Side-chain recognition between a minibinder and steroid delta-isomerase

The target was a bacterial protein annotated as a steroid delta-isomerase. Its binding site was a sheet surface of mixed nonpolar and polar side chains, bordered by loops and the end of the chain.

Target sequence: MESIHCPPFAALVQRQLDAYNAHDAGAFAACFSADVRCQRHPDDAPFLLGREALQAFYARERFVHAALHAHLAHRIDLGARVIDHERVVGLPGGPREVVAIYQQGTDGLIGRVWFVAPA

The starting design, a helical minibinder of 64 residues: SPLEQMAAILANGDNVSDAEMRRAQELAQAMLEQYYRENGLDPERARRRAAEDNFDDFGPRRRQ

Here is the predicted structure of the unmutated complex.
């Protein structure tokens, strides 16, 4: 009898990062819930709402940069939440450090993201 | 460390309040600001080097 394997949420977060680094907007967006909410600290309102808006944003504003790459500096796996500290290169303004907090949604996909950058 | 502190907040089961989530985000921001200071990556320095790399800080609220 073959067991049903449910991959851990962190594996999905890693798949999202791999798609980001491949600049693959479709594969990237597929890792997120249809109703995903993305916020940027300190704003309480999402700056991206929904998978379609997320895909369009990253395709237009991130994946156009051929040198774009997010290096994972540290990951804390808390099961349904994952905290990634990333160093992002290839965008205007030089290297950036960012923290992304991922929350698994009820459909098992990434349902919420909080992005944090230096003030 | 600030990452460990925010992880402790966010590990408290499924019942992380909005206030706790905001506190975790504040800890993350403080850690990043310290990292920038220690490694010479402040926003003013990054702006001077913009022509060398295409870089975005995810939250460029205008600093005054």
């Amino acid at each position: 009898m073959e067991s049903i394997h449910c991959p851990p949420f962190a594996a999905l977060v890693q798949r999202q990062l791999d798609a980001y680094n491949a600049h693959d907007a479709g594969a990237f967006a597929a890792c997120f819930s249809a109703d995903v909410r993305c916020q940027r600290h300190p704003d309480d309102a999402p700056f991206l709402l929904g998978r379609e808006a997320l895909q369009a944003f990253y395709a237009r504003e991130r994946f156009v940069h051929a040198a774009l790459h997010a290096h994972l500096a540290h990951r804390i796996d808390l099961g349904a939440r994952v905290i990634d500290h990333e160093r992002v290169v290839g965008l205007p303004g030089g290297p950036r450090e960012v923290v992304a907090i991922y929350q698994q949604g009820t459909d098992g996909l990434i349902g919420r993201v909080w992005f944090v950058a230096p003030a | 460390s600030p990452l460990e502190q925010m992880a402790a907040i966010l590990a408290n089961g499924d019942n992380v309040s909005d206030a706790e989530m905001r506190r975790a985000q504040e800890l993350a921001q403080a850690m990043l600001e310290q990292y920038y200071r220690e490694n010479g990556l402040d926003p003013e320095r990054a702006r001077r080097r913009a022509a060398e790399d295409n870089f975005d800080d995810f939250g460029p609220r205008r600093r005054q």

All structures and binding outcomes here were computed predictions, and none was measured experimentally.

The binder's first helix lay against target I76, R81 and I83, while its second ran past target W114, V116 and P118. Each variant was compared with the baseline, meaning the best design up to that point. Residues belong to the binder unless marked as the target's.

1. D57→P was expected to make little difference, and the starting design remained the baseline. Neither aspartate nor proline kept a lasting contact with the target from this loop position, although the binder's placement shifted.

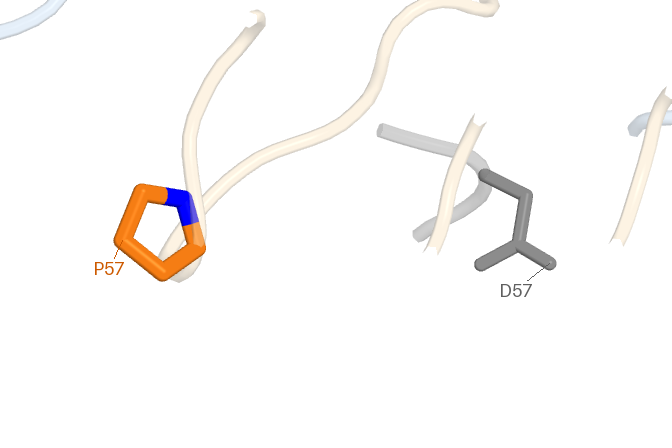
D57→P, with the old binder laid onto the new pose, the old side chain gray and the new one orange; target residues, blue in close-ups, were too distant to draw. Only one of the repeated predictions is pictured each time, with dashes for its possible hydrogen bonds; the text follows the consensus of the predictions, so the two can differ.

2. L32→W + N54→I was expected to hurt. In the second helix, tryptophan touched the same residues as leucine: target H85, E97, V98, V99, A117 and P118. However, the binder shifted, and M31 lost target H85 while Q29 lost target P118. Position 54, in the third helix, had no lasting contact in either form, so the bulky indole was the likelier cause, though it was not tested alone.

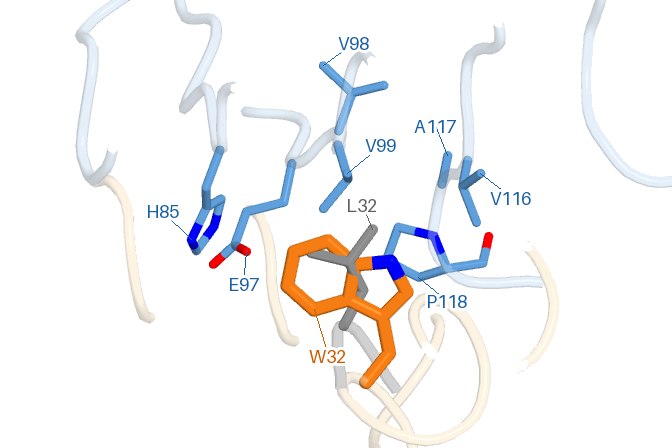
L32→W among target H85, E97, V99 and P118.

3. E33→I was expected to help, and it became the baseline. Glutamate in the second helix had rested against target P118 and hydrogen-bonded to the backbone of target A119. Isoleucine kept only the proline contact, while M21 gained target I101. A nonpolar side chain probably suited the proline ring well enough to outweigh the lost bond.

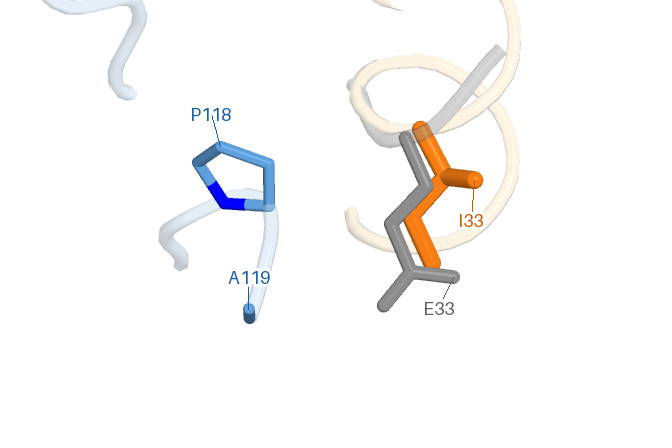
E33→I beside target P118 and A119.

4. With M6→A, the change was expected to help, and it was carried forward with I33. Methionine in the first helix had lain against target I83 and I101, whereas alanine only grazed the former. Meanwhile L3 reached target I83, and Q25 gained a hydrogen bond to target H41. Removing bulk may have let other side chains settle more favorably.

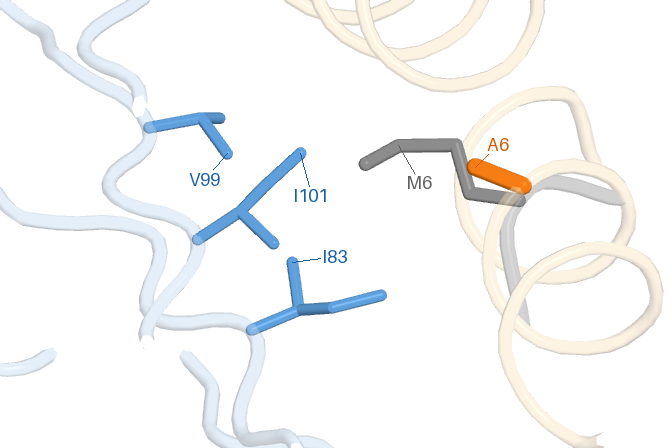
M6→A near target I83, V99 and I101.

5. L32→Y was expected to hurt badly. Tyrosine retained most of leucine's partners and added hydrogen bonds to the backbone of target V99 and V116. Yet A28 lost its contact with those same two residues, and I33 left target P118. The larger ring plausibly held its neighbors off the surface, at a cost the new bonds could not repay.

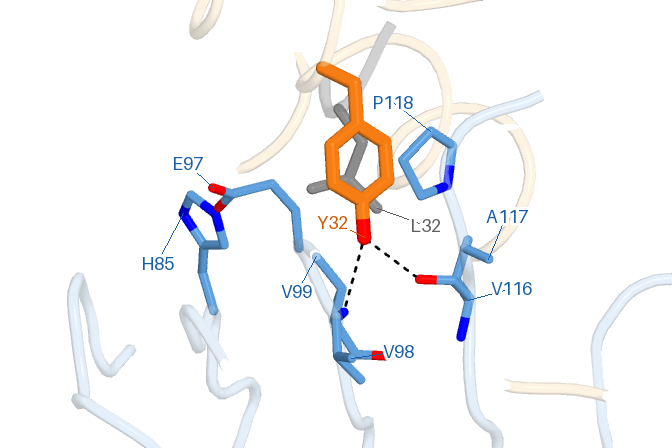
L32→Y among target E97, V99, V116 and P118.

6. The pair A7→I + Q25→Y was expected to hurt severely. In the baseline, A7 in the first helix sat against target I76 and L78, and Q25 in the second bonded to target H41 while touching target W114 and V116. The variant could not be placed reliably, leaving no new contacts to interpret. Both swaps added bulk, so crowding at either site was possible.

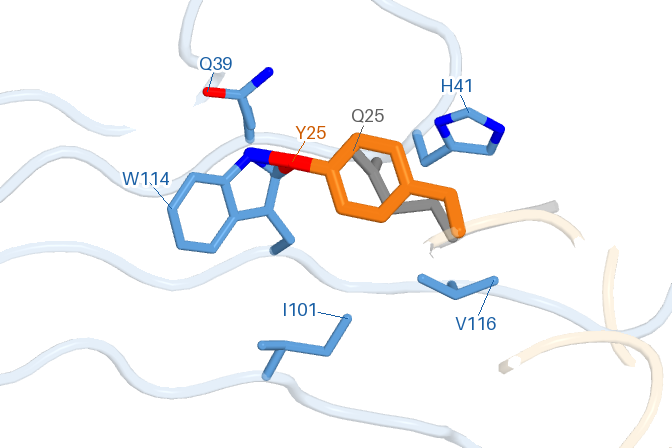
Q25→Y with target H41, W114 and V116.

7. Q29→I + F55→Y was expected to hurt considerably. Glutamine in the second helix had touched target V116 and P118 and hydrogen-bonded to the backbone of target A117. Isoleucine, lacking an amide, met target H41 and V116 without that bond. In the third helix, F55 had contacted target L91 and P92, but tyrosine merely brushed target R62. Either loss could have contributed.

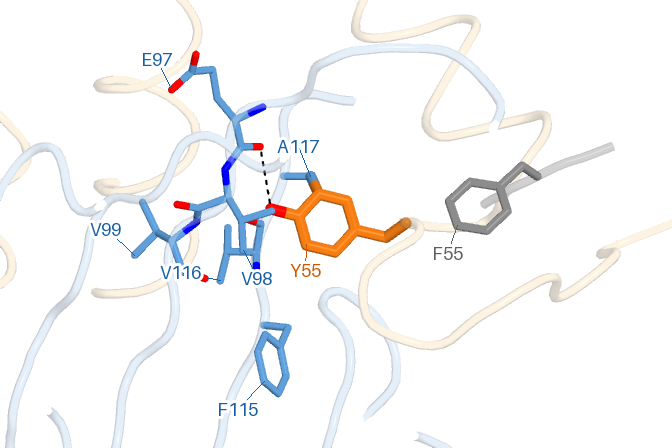
F55→Y, with the old binder laid onto the new pose and target E97, V99, F115 and V116 drawn.

8. For G13→Q, the expected effect was neutral, and glycine stayed. This loop residue bonded to target R81 through its backbone, which glutamine could do equally well. Elsewhere, D53 gained contacts with target P92 and G93, while Q25 lost its hydrogen bond to target H41.

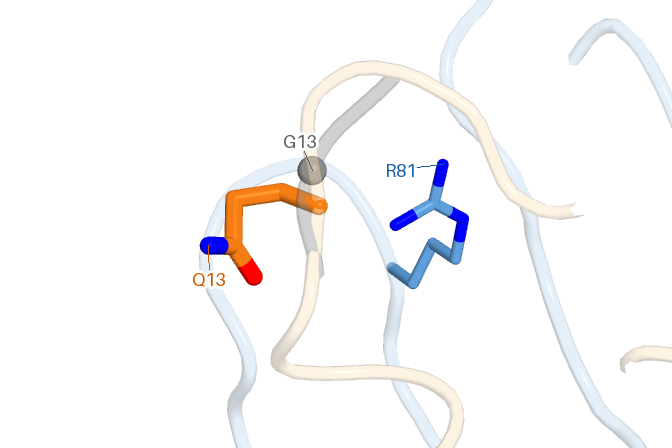
G13→Q beside target R81.

9. L3→F was expected to hurt. Leucine near the start of the first helix had touched target I76 and I83. Phenylalanine kept both and extended to target H74, H85 and V99, but A7 lost target L78. The broad, rigid ring may have disturbed the seating of the helix despite its wider reach.

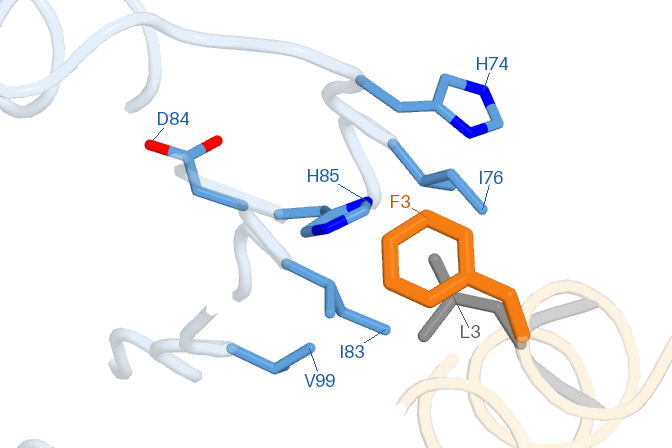
L3→F among target H74, I76, I83, H85 and V99.

10. At the same position, L3→P was expected to hurt. Proline only skimmed target I76 and gave up target I83, and M21 lost target I101. New contacts from D53, F55 and D56 did not compensate. Taken with the phenylalanine result, this suggested a preference for leucine's intermediate size and shape.

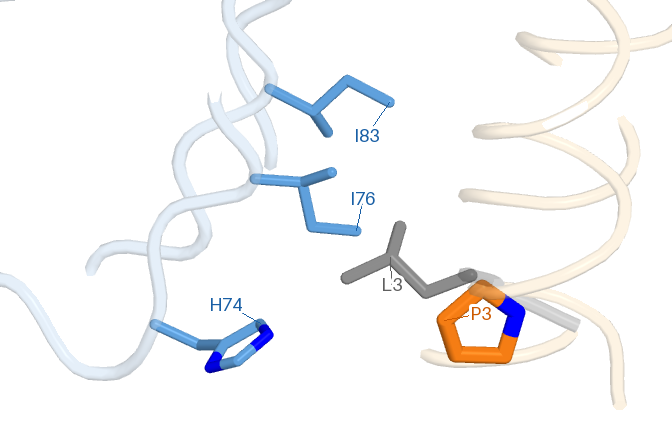
L3→P near target H74, I76 and I83.

11. D56→H was expected neither to help nor to hurt, and it was not kept. The loop aspartate had only glancing contact with target R40 and R62, and histidine held no lasting contact. The binder shifted and D57 lost a salt bridge to target R96, suggesting that this ion pair contributed little.

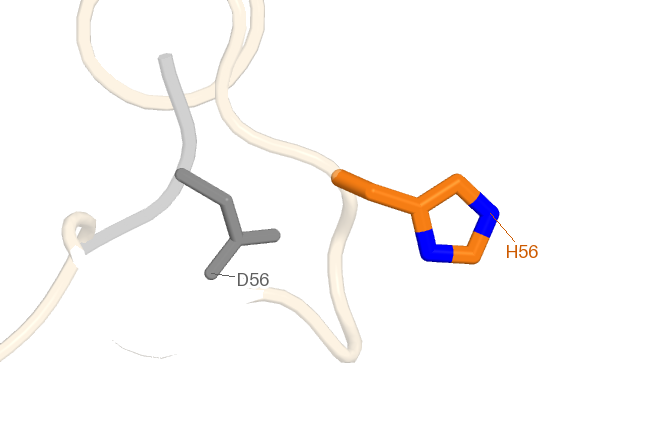
D56→H, with the old binder laid onto the new pose and no target residue near enough to draw.

12. The swap Q25→I was expected to hurt greatly. Isoleucine still lay against target H41, W114 and V116, but its side chain could not hydrogen-bond to the histidine. M21 also lost target I101, and A28 lost target V116. Since variant 8 had shed the same bond without clear harm, the poorer fit of a β-branched side chain probably mattered too.

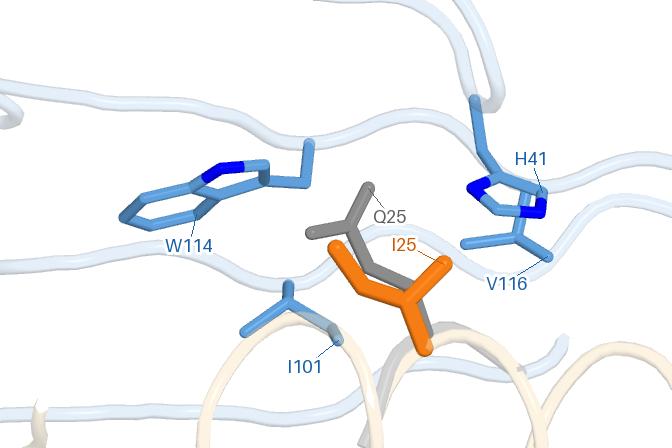
Q25→I with target H41, I101, W114 and V116.

13. Together, M31→H + P43→L were expected to help, and both entered the baseline. In the second helix, histidine replaced methionine's packing against target H85 with a hydrogen bond. In the third, leucine touched target P118 as proline had, while offering a different shape and a less constrained backbone. Y35 gained target H85, and R49 gained target P95 and R96. The polar pairing offered a plausible explanation, but neither swap was tested separately.

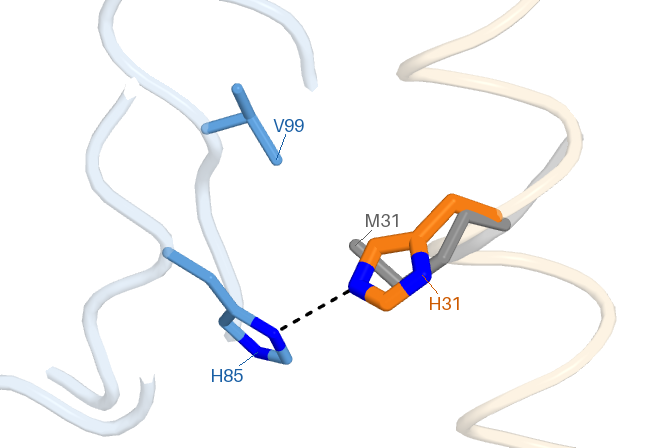
M31→H beside target H85 and V99.

14. L10→E + E26→D was expected to hurt sharply. Leucine in the first helix had packed against target R81, I83 and I101, with its backbone bonded to the arginine. Glutamate formed a salt bridge with that arginine but lost the backbone bond and both isoleucines. In the second helix, D26 hydrogen-bonded to target H41, which E26 had scarcely reached. The lost nonpolar packing seemed the likelier cause, although the swaps were not separated.

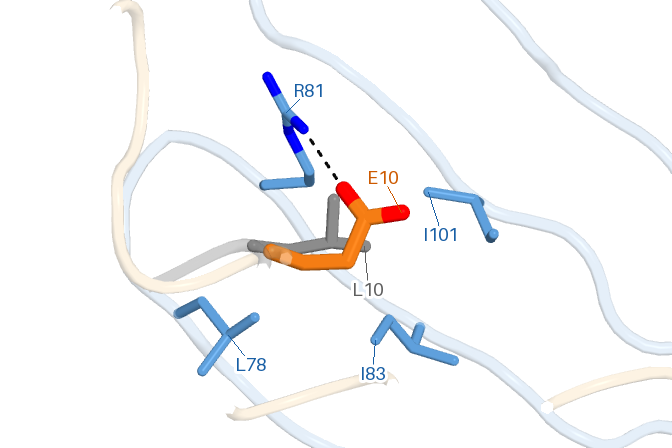
L10→E among target L78, R81, I83 and I101.

15. In combination, L10→D + R22→F were expected to hurt severely, and no dependable arrangement of the complex emerged. Aspartate put a short, charged group where leucine had covered target I83 and I101. Phenylalanine, in the second helix, could reproduce neither arginine's salt bridge to target D44 nor its bond to the backbone of target P42. Either mismatch might have been responsible.

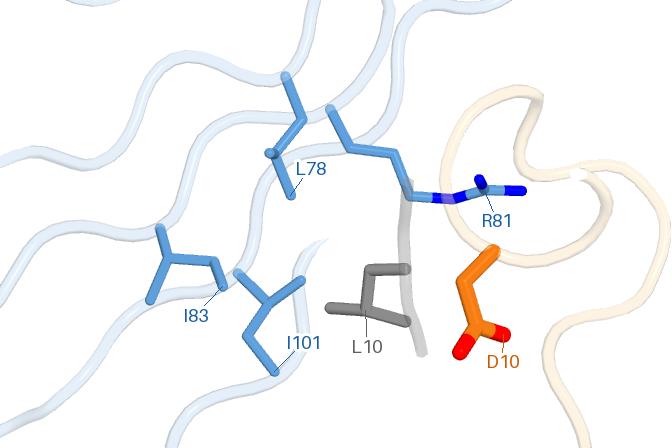
L10→D, with the variant laid onto the earlier design's pose beside target L78, R81, I83 and I101.

16. R49→D was expected to leave binding much as it was, so arginine remained. From the third helix, it had bonded to the backbone of target G93 and P95 while lying against the like-charged target R96. Aspartate lost those bonds and hardly reached target R96. Relief of repulsion may have offset the loss.

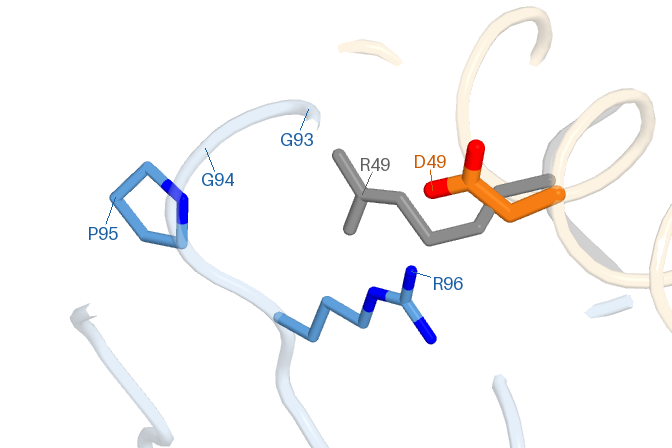
R49→D near target G93, G94, P95 and R96.

17. From I33→L, no appreciable change was expected, and isoleucine was retained. Both isomers rested on target P118, and R49 added a bond to the backbone of target G94. Nonpolar character appeared to matter more here than the position of the branch.

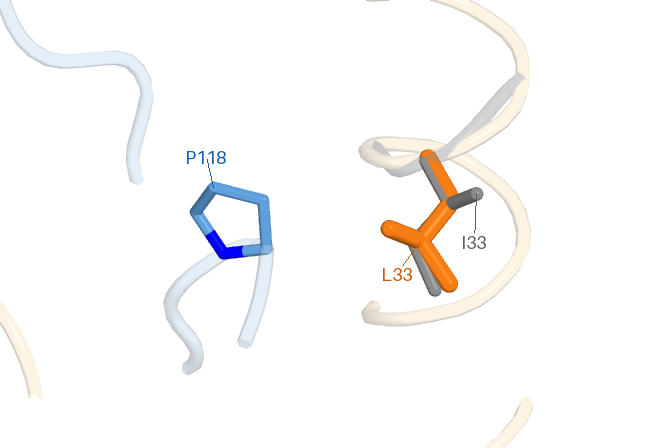
I33→L beside target P118.

18. Q25→E + L32→P was expected to hurt badly, and the binder's position could not be predicted with confidence. Glutamate introduced a charge where glutamine had met target H41, W114 and V116. Proline replaced the leucine spanning target H85, V99 and P118 and, lacking a backbone NH, may have distorted the second helix. Their separate effects remained unknown.

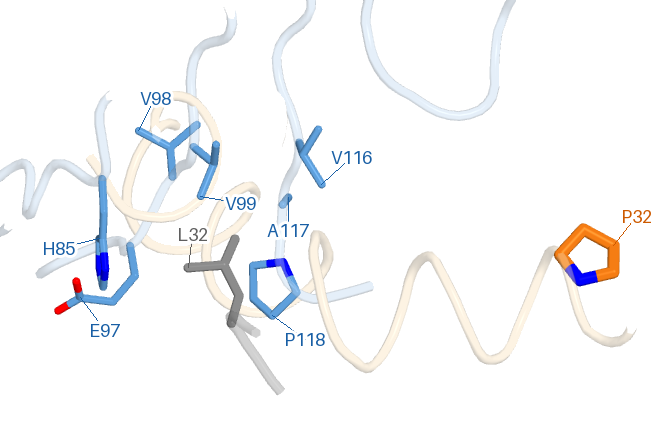
L32→P, with the variant laid onto the earlier design's pose beside target H85, E97, V99 and P118.

The best design was variant 13, which carried M6→A + M31→H + E33→I + P43→L relative to the start. It was predicted to bind far better than the starting design, and its interface was modelled with confidence.

Final sequence: SPLEQAAAILANGDNVSDAEMRRAQELAQAHLIQYYRENGLDLERARRRAAEDNFDDFGPRRRQ

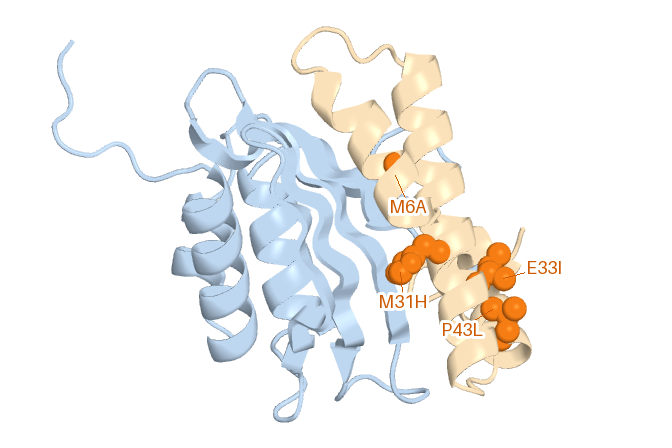
The whole final complex, with the target pale blue, the binder pale orange and the side chains that differ from the start as orange spheres.

Overall, the predictions favored closely fitted aliphatic side chains over the target's sheet. In the first helix, this meant leucine at 3 against target I76 and I83, leucine at 10 against target R81, I83 and I101, and alanine at 6. In the second, it meant leucine at 32 across target V99 and P118, with isoleucine or leucine at 33 beside that proline. Alanines at 7 and 28 completed the packing, though neither was varied alone.

Around this core, the favored polar residues had specific partners: Q25 with target H41, Q29 with the backbone of target A117, R22 with target D44, and H31, introduced alongside L43, with target H85. Of these, only Q25 was examined by a single swap. Positions 13, 49, 56 and 57 tolerated the swaps tried.

The predictions disfavored aromatic bulk at 3 and 32, proline at 3 and isoleucine at 25. Paired swaps also argued against an acid at 10 and proline at 32. Added hydrogen bonds or salt bridges did not rescue variants that gave up central packing, so the modelled preference was to preserve the fit of the first two helices and add polar contacts around it.